Reading the interface of a nanobody designed against lipoprotein LpqN

The starting design was a 113-residue nanobody, modelled against a helix and the neighboring strands of lipoprotein LpqN from Intrasporangiaceae. All structures and effects described here came from computation, not from experiment.

Target sequence: MTAIAEYPSMLLPAAPPFRLEVPEGFIAHAAPHALAMVRRADGSRATTEHVTVTSELVQAGSSAQDLVSGLVAAHPTATVVEASVGGDATARAIVSRSVAGQQVHQSVAVHVMPTRYAGDVTTALTVVGTWPEHDEDAERTIRGVQDSLRVESLGADGAERHQPTSTTDQHH

Starting nanobody: QVQLQESGGGLVQPGGSLRLSCAASGTTSPIWLMGWYRQAPGKERELVASIFSNGVANYAESVEGRFTISRDNVKNTLYLQMNSLKPEDTAMYYCRDLVTNSWGQGTQVTVSS

The two are predicted to dock like this:
Amino acid sequence: MTAIAEYPSMLLPAAPPFRLEVPEGFIAHAAPHALAMVRRADGSRATTEHVTVTSELVQAGSSAQDLVSGLVAAHPTATVVEASVGGDATARAIVSRSVAGQQVHQSVAVHVMPTRYAGDVTTALTVVGTWPEHDEDAERTIRGVQDSLRVESLGADGAERHQPTSTTDQHH
Amino acid sequence: QVQLQESGGGLVQPGGSLRLSCAASGTTSPIWLMGWYRQAPGKERELVASIFSNGVANYAESVEGRFTISRDNVKNTLYLQMNSLKPEDTAMYYCRDLVTNSWGQGTQVTVSS
Repeated sequence: MTAIAEYPSMLLPAAPPFRLEVPEGFIAHAAPHALAMVRRADGSRATTEHVTVTSELVQAGSSAQDLVSGLVAAHPTATVVEASVGGDATARAIVSRSVAGQQVHQSVAVHVMPTRYAGDVTTALTVVGTWPEHDEDAERTIRGVQDSLRVESLGADGAERHQPTSTTDQHH
Repeated sequence: QVQLQESGGGLVQPGGSLRLSCAASGTTSPIWLMGWYRQAPGKERELVASIFSNGVANYAESVEGRFTISRDNVKNTLYLQMNSLKPEDTAMYYCRDLVTNSWGQGTQVTVSS
């Protein structure tokens, strides 16, 4: 008896397509446990100045706020210095904590969006920007990369409109 | 639109305890992130502790182990239990909604022998 593993699938999901701007002097690449990492091309400041992107399927109805709160809980000595929300679908908290002996800010942002997979799930896309505390140039650069995130959306009414669902949907 | 009102400040001897409260009105949903700040005479306002609606809390190093932040999501009320108070804890204490950047009027805590 042979089992079949499929990619993409609910067991092995693909992230939604996204874009990030990569500043001069920076590169983007995949990394262990991240779909993308944006960091300096010369390898300097790799632990203290970067952006990472990850994706996961979560239970439908999960809020971006709860997801951010859970990510912050992993760093109990961190202090939260800023927070913002975009309805139920987007949330961000900026924390101050020590990484590799240096005090940094980390901006943890979660975006919740529809997924193509059947079931009671939705996609959470997490973007984390890291920069050294009190480094205004690094802060501006990393915030700029994080804020440049664009995710390809489904059709205007939320209906599936790309090749698998076709444009033959006659009532739009 | 969110209005915040602190209470529970007062005069206390070193080593004593106080419990601050902050009532939030103008919303029916739990506020996602709230915090206590303090401003001592001649100093800038500083974060003391913050807490998410799910109970995850964070503390400034200077108060960890002595202060406990908590909240009641049904009443939309924030608390700060302050134990082992020291003269350097003397300050005006403010409640803040970190999402809307709304502040309360403050409640004075004075620790004096």

Numbering is sequential along each chain, with no antibody scheme. The binder's CDR1 set Trp32 between the target's helix and strands, with Leu33 on target Val80. From CDR2, Phe52 bridged helix and strand, Val56 rested on target Ala73, and Asn58 reached a loop. Framework Leu47 lay against target Thr79. Each mutant was made from, and compared with, the best design so far, called the reference.

1. F52V changed the CDR2 phenylalanine that lay against Ser69 and Val72 of the target helix and Val80 of the adjacent strand. Predicted binding was far weaker, and the edit was dropped. The mutant could not be placed reliably on the target. Valine was probably too short to span the gap that the ring had filled.

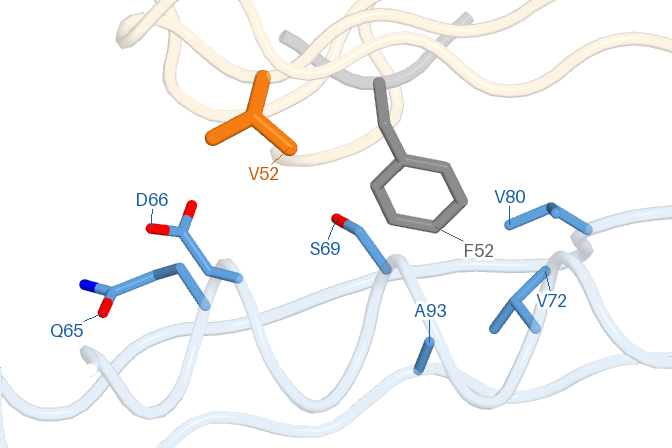
F52V, with the old side chain in gray, the new one in orange, and target residues including Ser69, Val72 and Val80 in blue. These views use one predicted model apiece and draw its polar contacts as dashes; the discussion ignores those that don't recur across predictions.

2. W32Q replaced the CDR1 tryptophan, which touched target Gln65, Val68, Ala83, Val85, Ala91 and Arg92 and hydrogen-bonded to Ser69 and the Gln65 backbone. The calculation strongly disfavored it. No dependable binding geometry emerged. Glutamine can form hydrogen bonds, but presumably could not replace the broad indole surface in this largely nonpolar site.

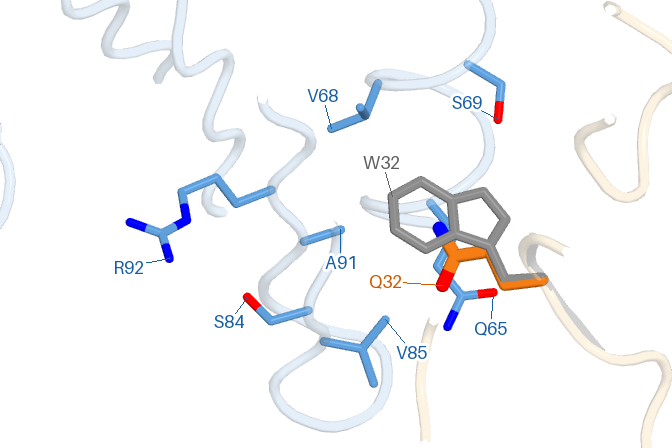
W32Q overlaid on the earlier design's pose, near target Gln65, Val68, Val85 and Ala91.

3. N58M swapped out the CDR2 asparagine that hydrogen-bonded to the backbone of target Ala78. The modelled interface improved, and this mutant became the reference. Met58 gave up that bond and settled against target Val72 and Val80. Covering more of the hydrophobic patch beside binder Phe52 may have been worth more than the short polar contact.

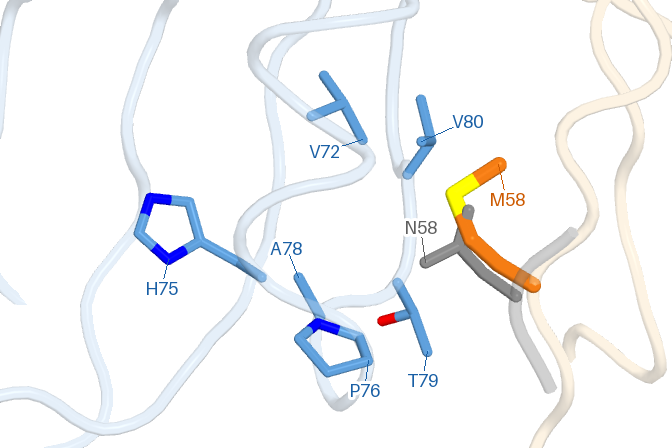
N58M with target Val72, Ala78 and Val80.

4. F52L put leucine in place of the ring that contacted target Ser69, Val72 and Val80. The modelled interaction became much weaker, so Phe52 stayed. Leu52 kept only the Ser69 contact. Its loss of both valines suggests that hydrophobicity was not enough without the reach and flat shape of phenylalanine.

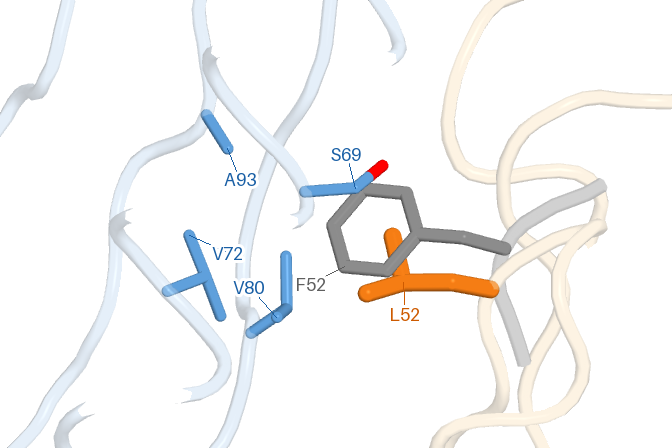
F52L beside target Ser69, Val72 and Val80.

5. L98F altered a CDR3 leucine that only grazed target Val80 and Ala83. The edit was predicted to improve binding and joined N58M in the reference. Phe98 lay against target Val80 and Val81, and binder Arg96 gained a hydrogen bond to the Val81 backbone. The ring likely filled space that leucine had left open, helping to seat CDR3 along the strand.

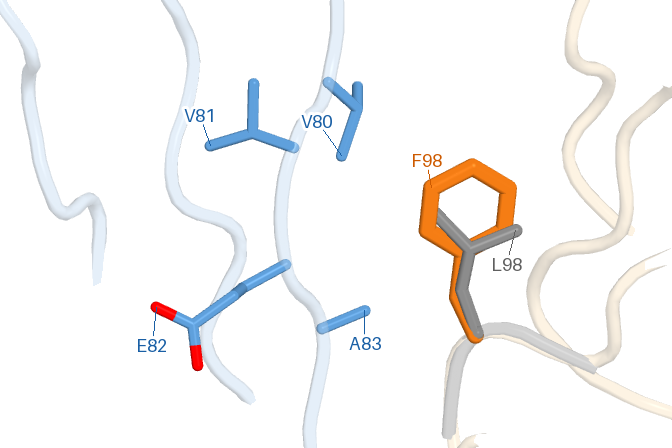
L98F with target Val80, Val81, Glu82 and Ala83.

6. N54Y enlarged a CDR2 residue that had only marginal contact with Asp66 and Ser69 on the target helix. The modelled interface deteriorated sharply, and Asn54 was retained. Tyr54 did contact Asp66, but the bond from binder Arg96 to target Val81 disappeared. Extra bulk against the helix may have shifted the nanobody enough to disturb its hold on the strand.

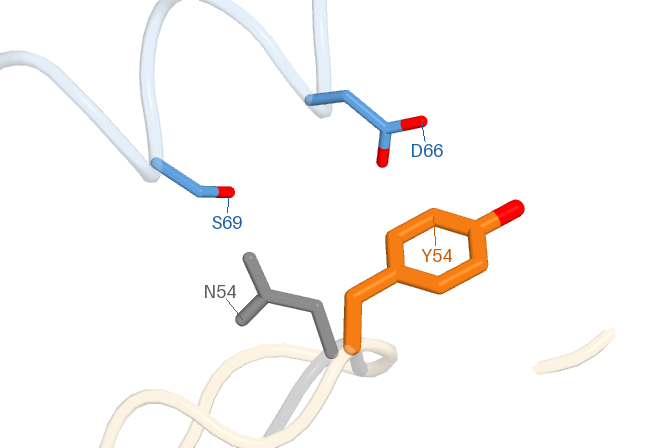
N54Y next to target Asp66 and Ser69.

7. L33E introduced a negative charge at the CDR1 leucine resting on target Val80. Predicted binding fell steeply, leaving the reference unchanged. The model found no trustworthy placement for the mutant. A plausible cause is the cost of stripping water from a carboxylate next to a valine, which offers no polar side chain in return.

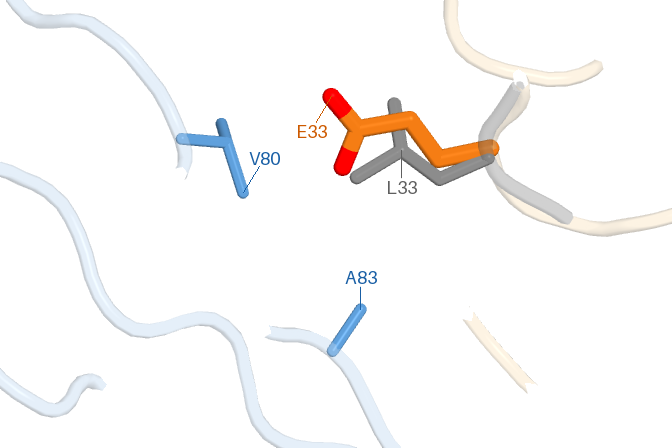
L33E overlaid on the earlier design's pose, with target Val80 and Ala83.

8. F52N put a small amide where the ring met target Ser69, Val72 and Val80. This was heavily disfavored by the calculation and was discarded. The nanobody adopted a different pose, with Asn52 hydrogen-bonded to target Asp66 and Ser69. Those bonds apparently could not make up for the lost nonpolar packing.

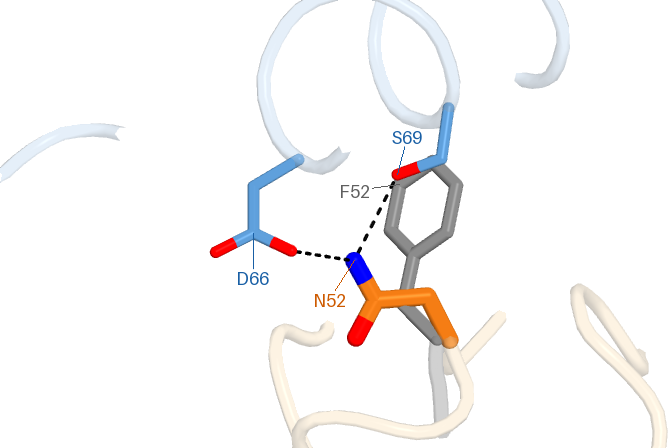
F52N with target Asp66 and Ser69, the earlier binder superposed on the mutant's pose.

9. L33F exchanged the leucine on target Val80 for a larger, aromatic side chain. The modelled interaction weakened, and Leu33 remained. Phe33 touched both Val80 and Ala83, but binder Leu47 left target Thr79 and binder Arg96 lost its bond to target Val81. The ring may have acted as a wedge, gaining contact locally while loosening it elsewhere.

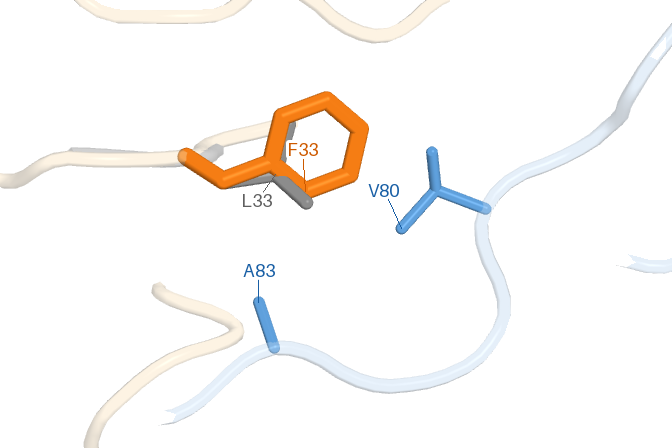
L33F beside target Val80 and Ala83.

10. F98Q replaced the CDR3 ring lying on target Val80 and Val81 with a flexible polar chain. It was predicted to impair binding and was not kept. Gln98 merely brushed target Val80 and Ala83, much as leucine had, and binder Arg96 lost its backbone bond. That supports the idea that the ring's packing and the nearby hydrogen bond were linked.

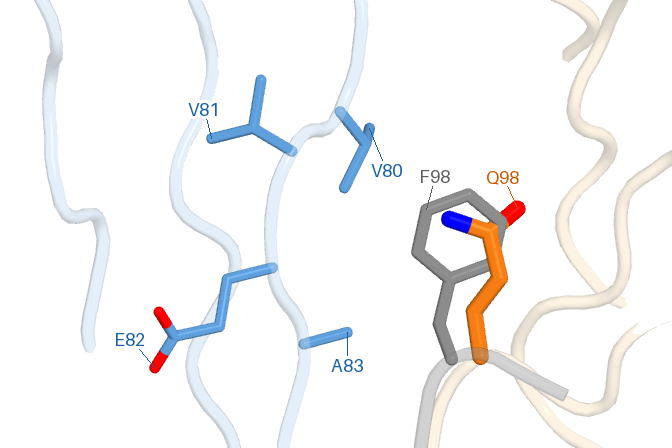
F98Q along target residues Val80 to Ala83.

11. W32I substituted isoleucine for the tryptophan, which still sat among target Gln65, Val68, Ala83, Val85, Ala91 and Arg92 and bonded to Ser69. Predicted binding was much weaker, so the reference stood. As with glutamine, the bound arrangement was uncertain. Since neither a polar nor an aliphatic replacement served, the site probably depended on the indole's size and shape.

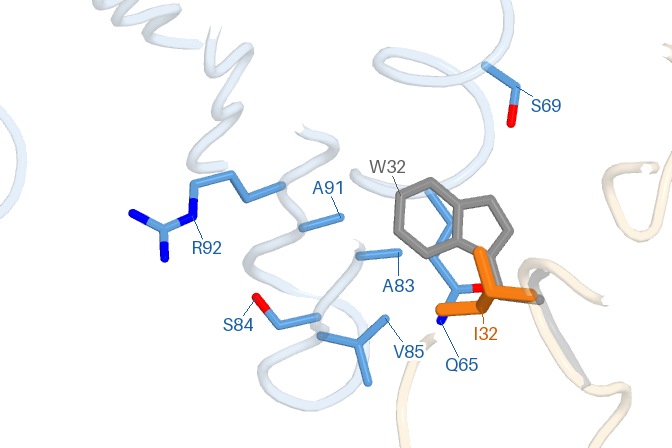
W32I overlaid on the earlier design's pose, among target Gln65, Ala83, Val85 and Arg92.

12. F52Y added a hydroxyl to the ring contacting target Ser69, Val72 and Val80. The modelled interface deteriorated greatly, and the edit was set aside. Tyr52 held only Ser69. Binder Val56 came off target Ala73, while binder Met58 traded target Val80 for Ala78. The hydroxyl was probably hard to accommodate near the valines, displacing CDR2.

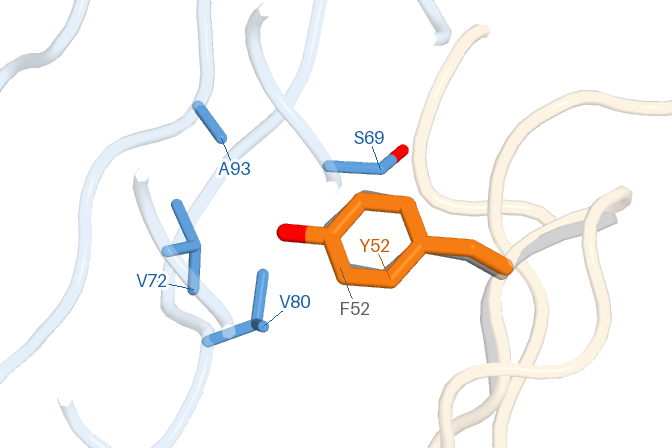
F52Y with target Ser69, Val72, Val80 and Ala93.

13. F98W placed a bigger aromatic group where phenylalanine covered target Val80 and Val81. The calculation disfavored it by a wide margin, and Phe98 was kept. Trp98 lay farther along the strand, on target Glu82 and Ala83, and binder Arg96 no longer bonded to Val81. The indole seemingly did not fit the spot that suited a phenyl ring.

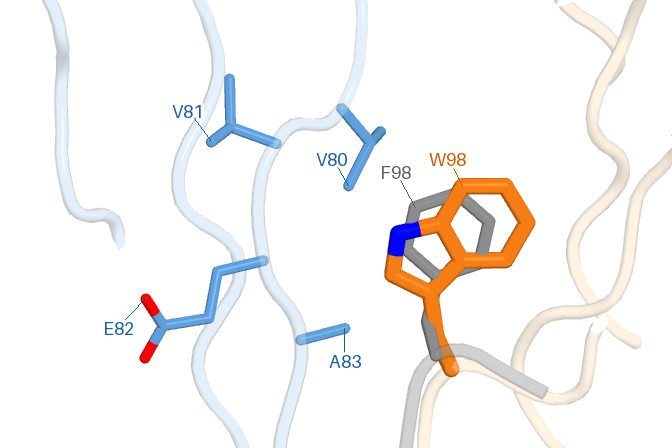
F98W beside target Val80, Val81, Glu82 and Ala83.

14. L33P converted the CDR1 leucine touching target Val80 to proline. The modelled interaction was far weaker, and the mutant went no further. Its position on the target was too uncertain to interpret. Proline shortens the side chain's reach and restricts the backbone, so it may also have disturbed the neighboring binder Trp32.

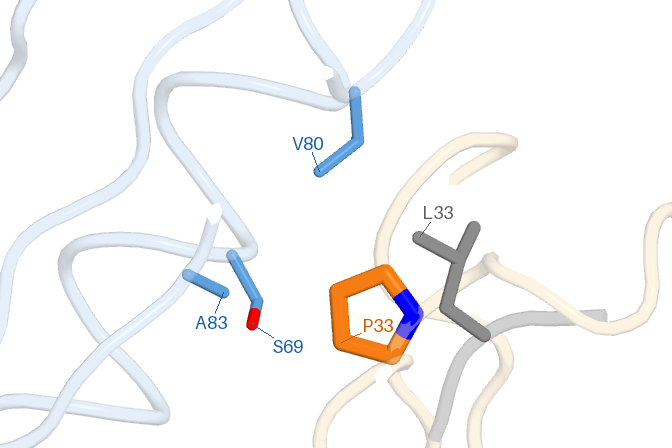
L33P with target Ser69, Val80 and Ala83.

15. F52L was tried again, now with Phe98 present, removing the same ring from target Ser69, Val72 and Val80. It was predicted to impair binding severely and was again dropped. Leu52 reached only Ser69. Binder Met58 gained contact with target Val72, and binder Val99 with target Val85, but these additions evidently did not compensate.

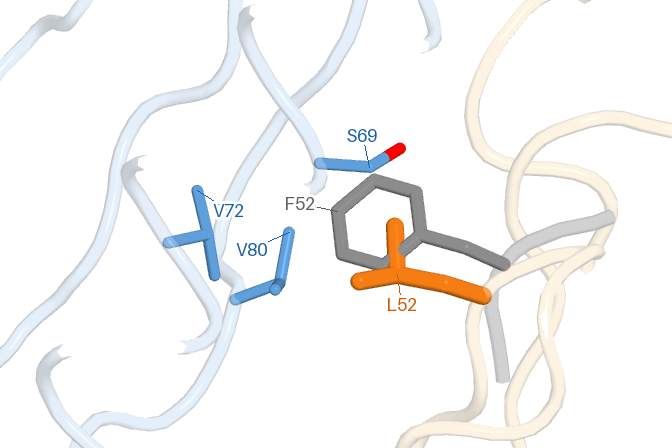
F52L near target Ser69, Val72 and Val80.

16. M58Q changed the CDR2 methionine, which in this reference leaned on target Val80 alone. Predicted binding was stronger, making this mutant the new reference. Gln58 rested against target Val72, and binder Asn54 took over from Trp32 as the hydrogen-bond partner of target Ser69. Glutamine and methionine both reach farther than the original asparagine, so length may have mattered more than hydrophobicity. The contacts do not clearly explain why glutamine came out ahead.

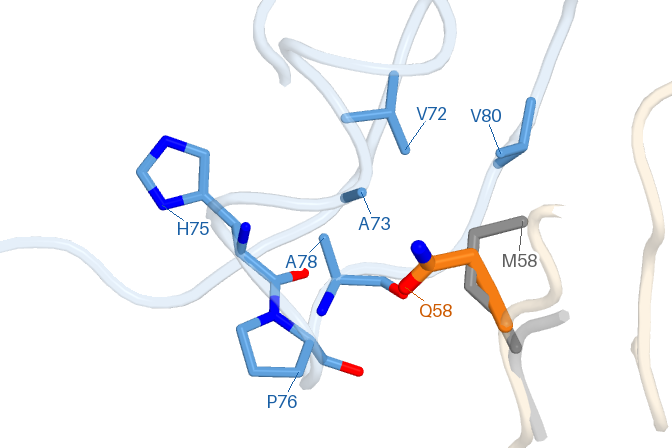
M58Q with target Val72, His75, Ala78 and Val80.

17. F52Y was repeated alongside Gln58, at the ring that still bridged target Ser69, Val72 and Val80. The modelled interaction got weaker, though less drastically than with the earlier F52Y, and the reference held. Tyr52 retained Ser69 and Val72 but lost Val80. Binder Gln58 left Val72 for target Ala78 and a bond to the His75 backbone, while the Ser69 bond passed from binder Asn54 back to Trp32. Losing Val80 again seems a likely part of the cost.

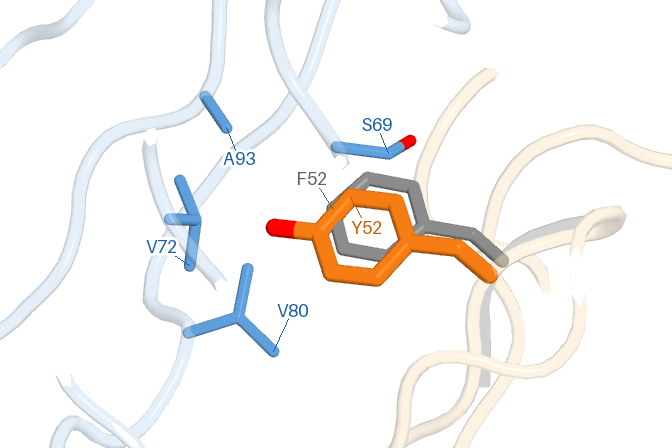
F52Y among target Ser69, Val72, Val80 and Ala93.

The best design overall was mutant 16, which differed from the start by N58Q and L98F. Its predicted binding was far stronger than that of the starting nanobody, and its interface was modelled with confidence.

Final nanobody: QVQLQESGGGLVQPGGSLRLSCAASGTTSPIWLMGWYRQAPGKERELVASIFSNGVAQYAESVEGRFTISRDNVKNTLYLQMNSLKPEDTAMYYCRDFVTNSWGQGTQVTVSS

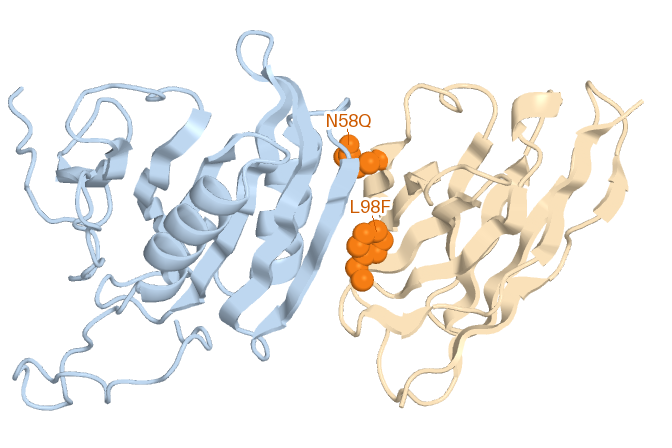
The final complex, with the target in pale blue, the binder in pale orange, and the side chains changed by N58Q and L98F as orange spheres.

For this target, the predictions favor closely fitted nonpolar side chains across the helix and strands, especially around target Val80. The binder's main anchors appear to be tryptophan at 32, between helix and strands, and phenylalanine at 52, spanning target Val72 and Val80. Leucine is preferred at 33, and phenylalanine at 98, where it accompanies a hydrogen bond from binder Arg96 to the target Val81 backbone. Position 58 favors a longer, flexible side chain, with glutamine the best of those tried. Around this core, binder Leu47, Val56 and Val99 cover target Thr79, Ala73 and Val85, respectively, and the small Asn54 bonds to target Ser69.

The calculations argue against shrinking 32 or 52, adding a hydroxyl at 52, placing glutamate, proline or phenylalanine at 33, and putting tyrosine at 54. At 98, they disfavor both a polar chain and a larger ring. A new contact is best judged by what happens to the rest of the modelled interface, since local gains often came with more costly losses elsewhere.